The target is a Nudix hydrolase domain-containing protein from Bacillales, and the sequence used here may be just one domain of it.

Target sequence: MAWYHAVAKWYWKIRKPLTLGVRVIVTDKEKGVLLIRHTYVHGWYLPGGGVERGESFGEAARRELWEECGIRADVLTLCHLFYSEREGKRDHIALYHVDLTPGQELHKDDKEVAEMRFFAWDELPQEISPATERRLSQYRMQSFQSDHW

The site spans strands, loops and parts of helices. Along one stretch, the target's His38, Tyr40, Val41, His42 and Tyr45 offer rings and nonpolar surface. Elsewhere it presents charge: Lys111 beside Glu112 in a loop, the basic Arg23, Arg86 and Lys89, and a mixed patch of Glu52, Arg53, Arg63 and Glu67.

Our starting design is a helical minibinder of 92 residues: SNSLSPAQVARLQRELAAGNLVTLEGMIKVARLIVKTAEGLSAEMRSYINEELHEYYLRFKRRLRRAKTKEEKQAVAAKTKAEMNVFLESLQ

Backbone model:
Amino acid sequence: MAWYHAVAKWYWKIRKPLTLGVRVIVTDKEKGVLLIRHTYVHGWYLPGGGVERGESFGEAARRELWEECGIRADVLTLCHLFYSEREGKRDHIALYHVDLTPGQELHKDDKEVAEMRFFAWDELPQEISPATERRLSQYRMQSFQSDHW
Amino acid sequence: SNSLSPAQVARLQRELAAGNLVTLEGMIKVARLIVKTAEGLSAEMRSYINEELHEYYLRFKRRLRRAKTKEEKQAVAAKTKAEMNVFLESLQ
Repeated sequence: MAWYHAVAKWYWKIRKPLTLGVRVIVTDKEKGVLLIRHTYVHGWYLPGGGVERGESFGEAARRELWEECGIRADVLTLCHLFYSEREGKRDHIALYHVDLTPGQELHKDDKEVAEMRFFAWDELPQEISPATERRLSQYRMQSFQSDHW
Repeated sequence: SNSLSPAQVARLQRELAAGNLVTLEGMIKVARLIVKTAEGLSAEMRSYINEELHEYYLRFKRRLRRAKTKEEKQAVAAKTKAEMNVFLESLQ
């Protein structure tokens, strides 16, 4: 019985799936940075999601901002591309930045998003996801010296 | 302790197997149950589990959106259950 578990583990290590994702730092000059809490996990995260067939990274970032936050992005700037390997998955994540256009009315996807809030840069929440905190730190320093997520 | 007991993992695996993973709502319910079961773990382990479940959700959502037929949706559900079973075992 144990030998087929060893063969299965070897097979999965060889065939690790490749996935593509986007995350967006949304800033407001007065309010700070937009973070969201999901309905299915704890913690504060950047808006984002996966890249679907037939769309670019930029198109995915715009779609996710609209779907999760109701944001129509104006100037979308690529900050950096990151790599992550988690539990047999290989993931490439493009990090974008956009300044929120004044006067936009935001709305959230209630099924997936429990809360959407701006945080002042000196008042980031304690329950911020570690990956999100690292990205915000790199963004504020204007320095992306590591490309690991 | 920084791990779930074998009894906790077995319970989560039964709930995962019974879960309706042909919908986003079904995945949300399973994720919430895992988060709840992990409440007694260290803050570091809870954060790790929450980050992993977030990534599993995003991957599942993308796969489900690409599934065009009932058979494809059932295949997504089966694949997600298999991957998450391995994840749950790693939490012991």

It meets the target mainly through its second and third helices. Each step makes one or two replacements in the best design so far, which we call the reference. All the structures and outcomes we discuss are computed predictions, and none has been measured.

What is the expected binding outcome of K79E? Probably improved binding. Position 79 lies in the binder's fourth helix, where neither lysine nor glutamate keeps a lasting contact with the target, so the contacts do not explain the gain. Reversing the charge might help at longer range, but that is a guess. K79E joins the reference.

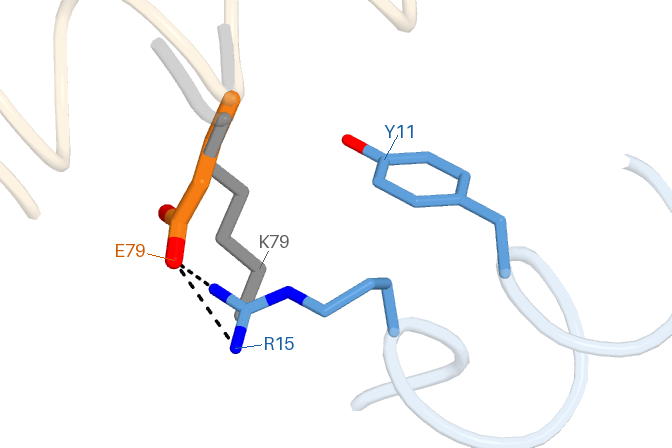
K79E is shown with the old side chain in gray, the new one in orange, and the target's Tyr11 and Arg15 in blue. In every panel, a dashed line is a polar contact in that particular model; only those that persist from model to model count as bonds in the text.

Is K61Q harmful or helpful? Very harmful, according to the prediction. In the reference, Lys61 on the binder's third helix rests against the target's Glu112 and forms a salt bridge with it. With glutamine there, the binder cannot be placed reliably, so we have no new contacts to read. Glutamine can make hydrogen bonds but carries no charge, which suggests that the charge pair is an important anchor. We keep Lys61.

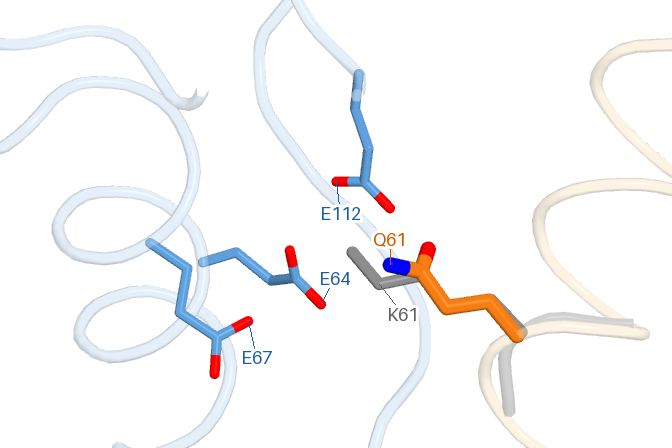
The K61Q variant is laid onto the reference's pose, with the target's Glu64, Glu67 and Glu112.

Please excuse the basic question, but what do H54Y and E83L together do to affinity for the target? They are predicted to reduce it. His54, in the binder's third helix, sits against the target's His38 and Tyr45 and hydrogen-bonds to Tyr40. Tyrosine lies against those same rings but bonds to the backbone of the target's Leu46 instead. In the fourth helix, Glu83 only grazes the target's Trp12, whereas leucine settles against its Gly88.

The binder's Tyr56 and Arg59 also gain contacts, so a busier interface need not be a better one. Tyrosine may be an awkward fit, but we cannot separate the two replacements, and neither is kept.

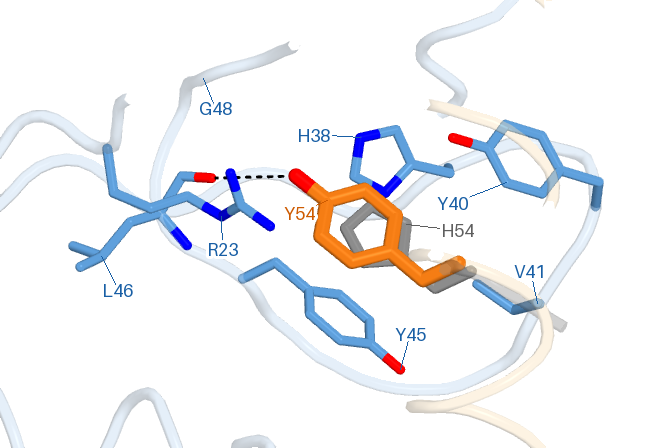
H54Y is shown with target residues including His38, Tyr40, Tyr45 and Leu46.

What binding outcome should we expect from I28R? Probably much stronger binding. Ile28, in the binder's second helix, leans on the target's Tyr40. Arginine preserves that contact, lies along the target's Lys111, hydrogen-bonds to its backbone and forms a salt bridge with Glu112. The binder's Arg32 now meets Tyr40 too, while its Leu24 and Glu25 let go of Lys111, giving up a salt bridge from Glu25.

Arginine seems to suit this spot because it offers a long hydrocarbon stem to the ring and a positive tip to the loop. I28R enters the reference.

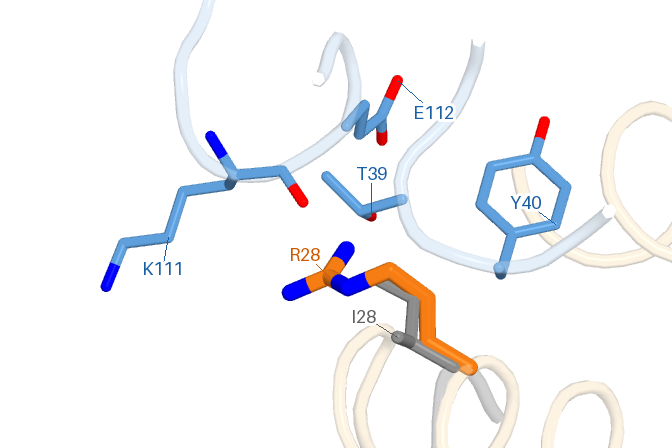
I28R is shown with the target's Thr39, Tyr40, Lys111 and Glu112.

Does H54R hurt or help? Neither, apparently, as predicted binding is about the same. In the current reference, the binder's His54 hydrogen-bonds to the target's His38 and nestles among His38, Tyr40 and Tyr45. Arginine retains the His38 and Tyr45 contacts and adds a bond to the Leu46 backbone, but brings positive charge near the target's Arg23. The binder's Arg28 also loses its backbone hydrogen bond to the target. Gains and costs may cancel, and His54 stays.

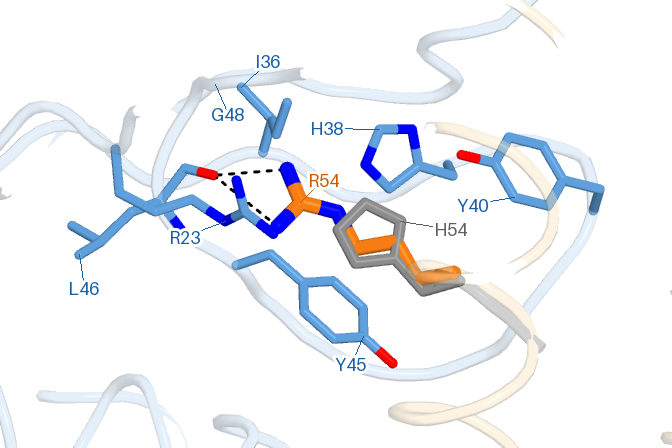
H54R is shown with target residues including Arg23, His38, Tyr45 and Leu46.

What does R28Q do to affinity? It lowers the predicted affinity. Glutamine at this second-helix position still touches the target's Tyr40 and bonds to the Lys111 backbone, but it lacks arginine's packing against Lys111 and the salt bridge to Glu112. The binder's Arg59 also loses its bridge to the target's Asp91. A neutral hydrogen-bond donor apparently does only part of the job, so the reference keeps Arg28.

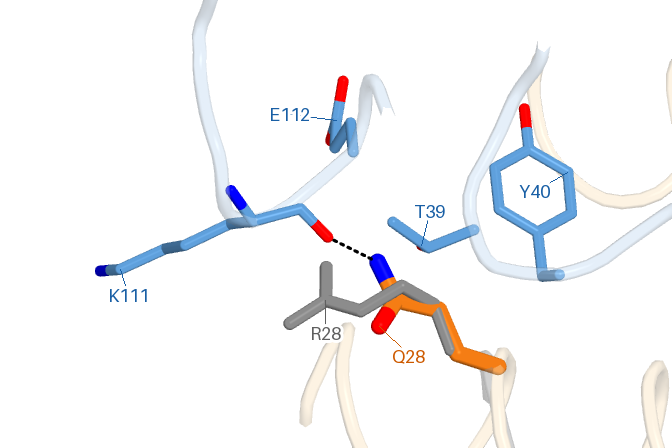
R28Q appears beside the target's Tyr40, Lys111 and Glu112.

What is the expected outcome of R32M? Probably diminished binding. Arg32, one turn further along the binder's second helix, lies against the target's Tyr40 and hydrogen-bonds to the backbone of Thr39. Methionine preserves the packing, but its side chain cannot donate that bond. The salt bridge from the binder's Arg28 to the target's Glu112 disappears as well, hinting that the neighboring arginines work together. Arg32 remains.

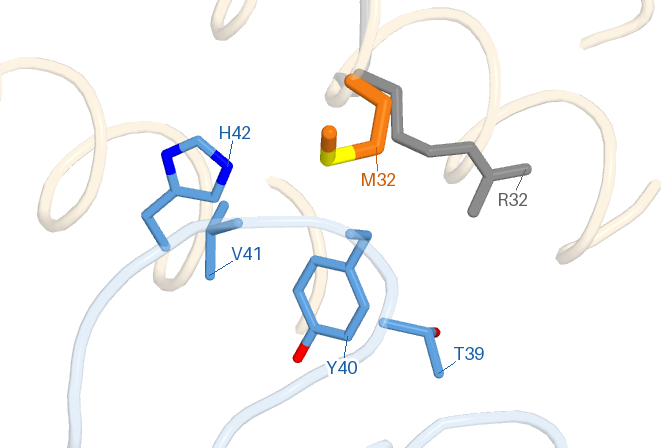
R32M is shown with the target's Thr39, Tyr40, Val41 and His42.

Is the pair Y57A and R66Y harmful or helpful? Severely harmful to predicted binding. Both positions are in the binder's third helix. Tyr57 contacts the target's Tyr40 and Glu112 and hydrogen-bonds to the latter, while alanine keeps only the Tyr40 contact. At position 66, tyrosine removes a positive charge near the target's Arg53, rests against its Glu52 and Arg53, and bonds to the Arg53 backbone.

Among other shifts, the binder's Arg28 and Lys61 lose packing against the target's Lys111 and Glu112, respectively. A loosened hold on that loop is a plausible cause, though Y57A is never tested alone. The reference stands.

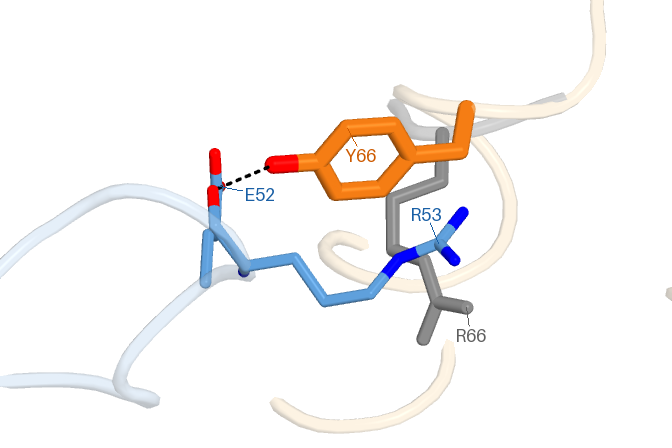
R66Y is shown with the target's Glu52 and Arg53.

A simple question: what does E51I do to affinity for the target? It is predicted to reduce it. Glu51, early in the binder's third helix, lies against the target's Ser129 and Pro130 and accepts a hydrogen bond from the Ala131 backbone. Isoleucine cannot make that bond and only brushes the target's Tyr45, Arg86 and Pro130. The binder's Glu83 also loses touch with the target's Trp12. Isoleucine may fit poorly here, although these contacts do not establish the cause. We keep Glu51.

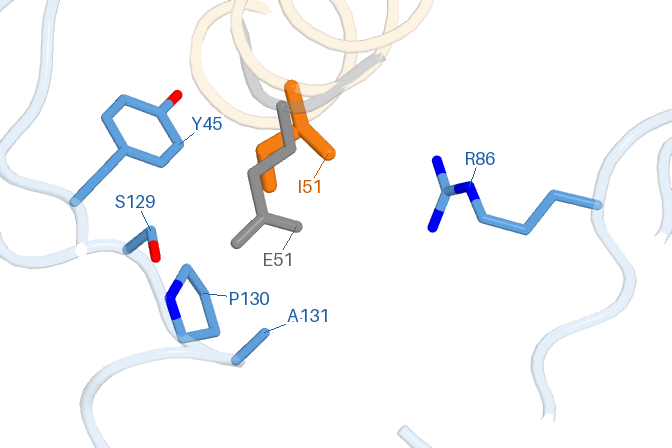
E51I is shown with the target's Tyr45, Arg86, Ser129, Pro130 and Ala131.

What should we expect from R59D together with R66E? Probably improved binding. Both third-helix arginines sit near positive target residues, Arg59 by Lys89 and Arg66 by Arg53. Asp59 trades the old salt bridge with the target's Asp91 for one with Lys89. Glu66 settles against the target's Glu52 and Arg53 and hydrogen-bonds to the Arg53 backbone.

Relief of repulsion between positive charges is a reasonable explanation, though we cannot say how much each replacement contributes. Both pass into the reference.

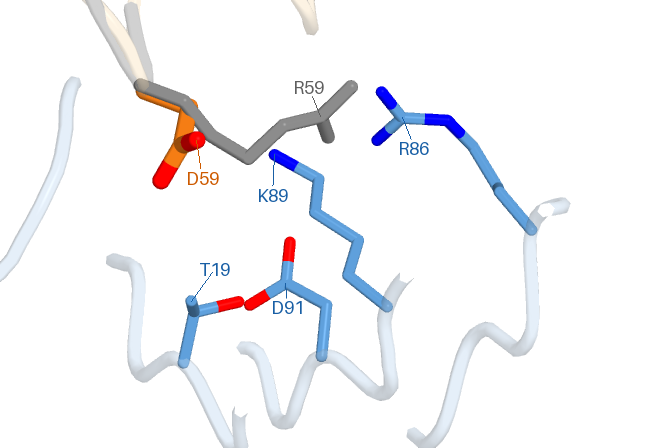
R59D is shown with the target's Thr19, Arg86, Lys89 and Asp91.

Are R28S and E66D, taken together, harmful or helpful? Harmful, the prediction suggests. Serine in the second helix scarcely reaches the target's Tyr40 and gives up arginine's hold on Lys111 and Glu112. Nearby, the binder's Ala31 parts from Tyr40, and its Arg32 loses the bond to the target's Thr39. In the third helix, Asp66 still bonds to the target's Arg53, but puts its negative charge close to the target's Glu52. Either shortening could be costly, and the loss at position 28 echoes R28Q. Neither is carried forward.

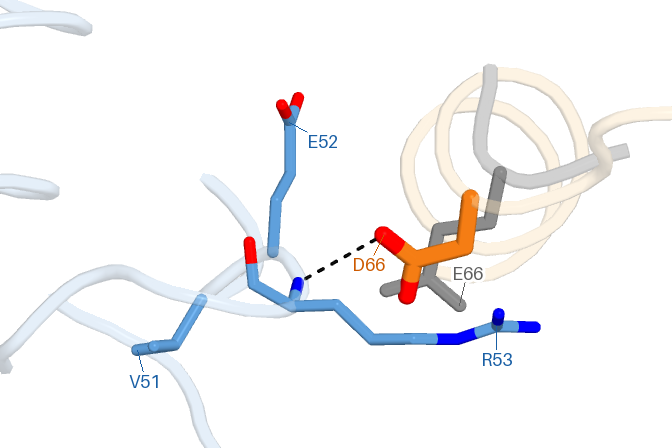
E66D is shown with the target's Val51, Glu52 and Arg53.

And what does E51V do to affinity? It leaves the predicted affinity about where it is. Valine gives up glutamate's hydrogen bond to the target's Ala131 and makes only glancing contact with Tyr45, Ser129 and Pro130. Losing that bond therefore seems insufficient to explain the earlier isoleucine result. Isoleucine's extra bulk might matter, but the reference has also changed between these steps. Glu51 stays in the binder.

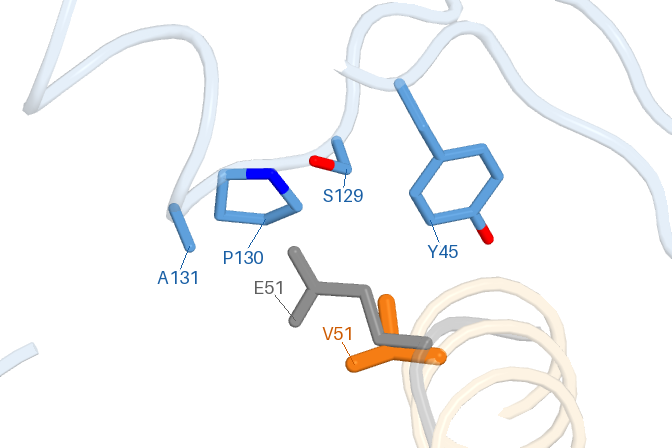
E51V appears with the target's Tyr45, Ser129, Pro130 and Ala131.

What is the expected binding outcome of Y56L? Probably unchanged binding. In this reference, Tyr56 on the binder's third helix only skims the target's Arg86 and Glu87, and leucine is similarly loose against its Lys89. There seems to be little to lose or gain in the exchange, and we retain tyrosine.

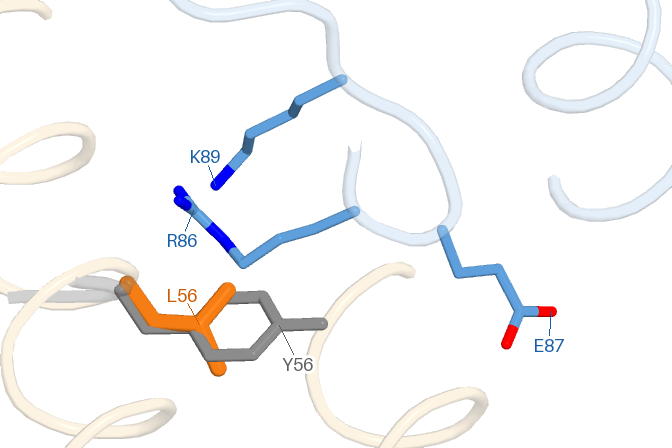
Y56L is shown with the target's Arg86, Glu87 and Lys89.

Is R62Y harmful or helpful? Harmful, by the computed result. Arg62, in the binder's third helix, runs along the target's Gly50, Val51 and Glu52, whereas tyrosine meets only Glu52. A flexible chain may follow this stretch better than a rigid ring, and its positive charge may suit the nearby glutamate. The reference keeps Arg62.

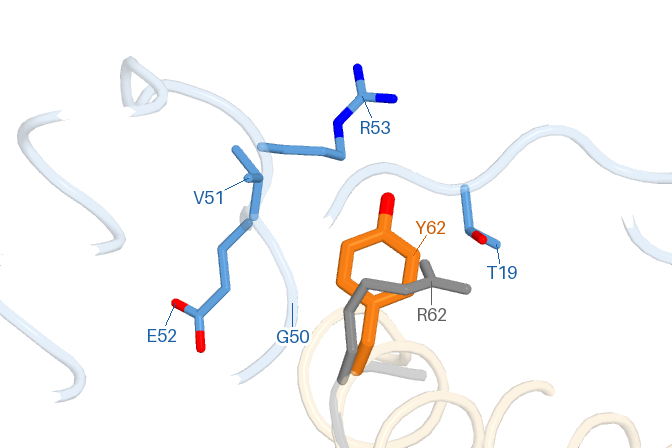
R62Y is shown with target residues including Gly50, Val51 and Glu52.

Forgive the plain question, but what does S47A do to affinity? It is predicted to leave it essentially alone. Serine and alanine, near the beginning of the binder's third helix, both rest against the target's Pro130, so the hydroxyl appears to add little. The reference is unchanged.

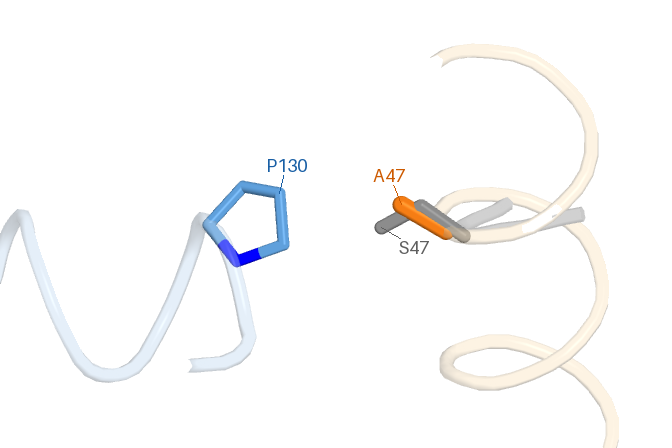
S47A is shown with the target's Pro130.

The best design overall carries I28R, R59D, R66E and K79E, and it is predicted to bind far better than the start, with a confidently modelled interface.

Its sequence is: SNSLSPAQVARLQRELAAGNLVTLEGMRKVARLIVKTAEGLSAEMRSYINEELHEYYLDFKRRLREAKTKEEKQAVAAETKAEMNVFLESLQ

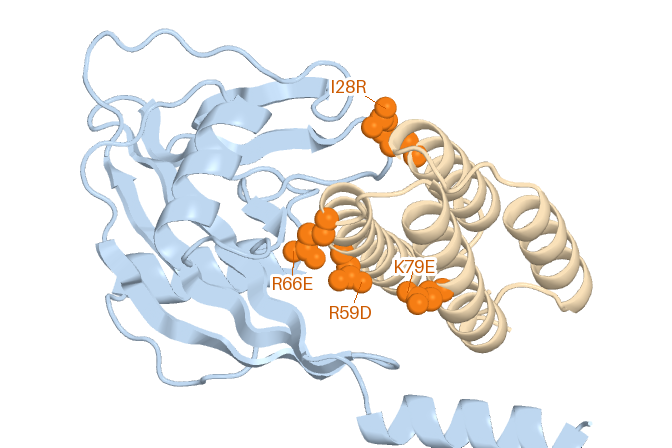
The whole final complex is shown with the target in pale blue, the binder in pale orange, and the side chains that differ from the start as orange spheres.

So what does this target want from a binder? Above all, the predictions favor a firm hold on its Tyr40 and on the loop bearing Lys111 and Glu112. On the binder, that means long, positive side chains at Arg28 and Lys61, a hydrogen-bond donor that can also pack at Arg32, and probably the ring and hydroxyl of Tyr57. They also favor the flexible Arg62 along the target's Gly50 to Glu52, and the binder's acidic Asp59 and Glu66, judged as a pair, facing the target's Lys89 and Arg53. Glutamate is preferred to lysine at binder position 79, for no reason visible in the contacts.

The predictions are more tolerant at other binder positions, accepting alanine at 47, valine at 51, arginine at 54 and leucine at 56, each without a clear gain. They argue against the neutral replacements tried at 28, 32 and 61, isoleucine at 51 and tyrosine at 62, and against combining tyrosine at 54 with leucine at 83.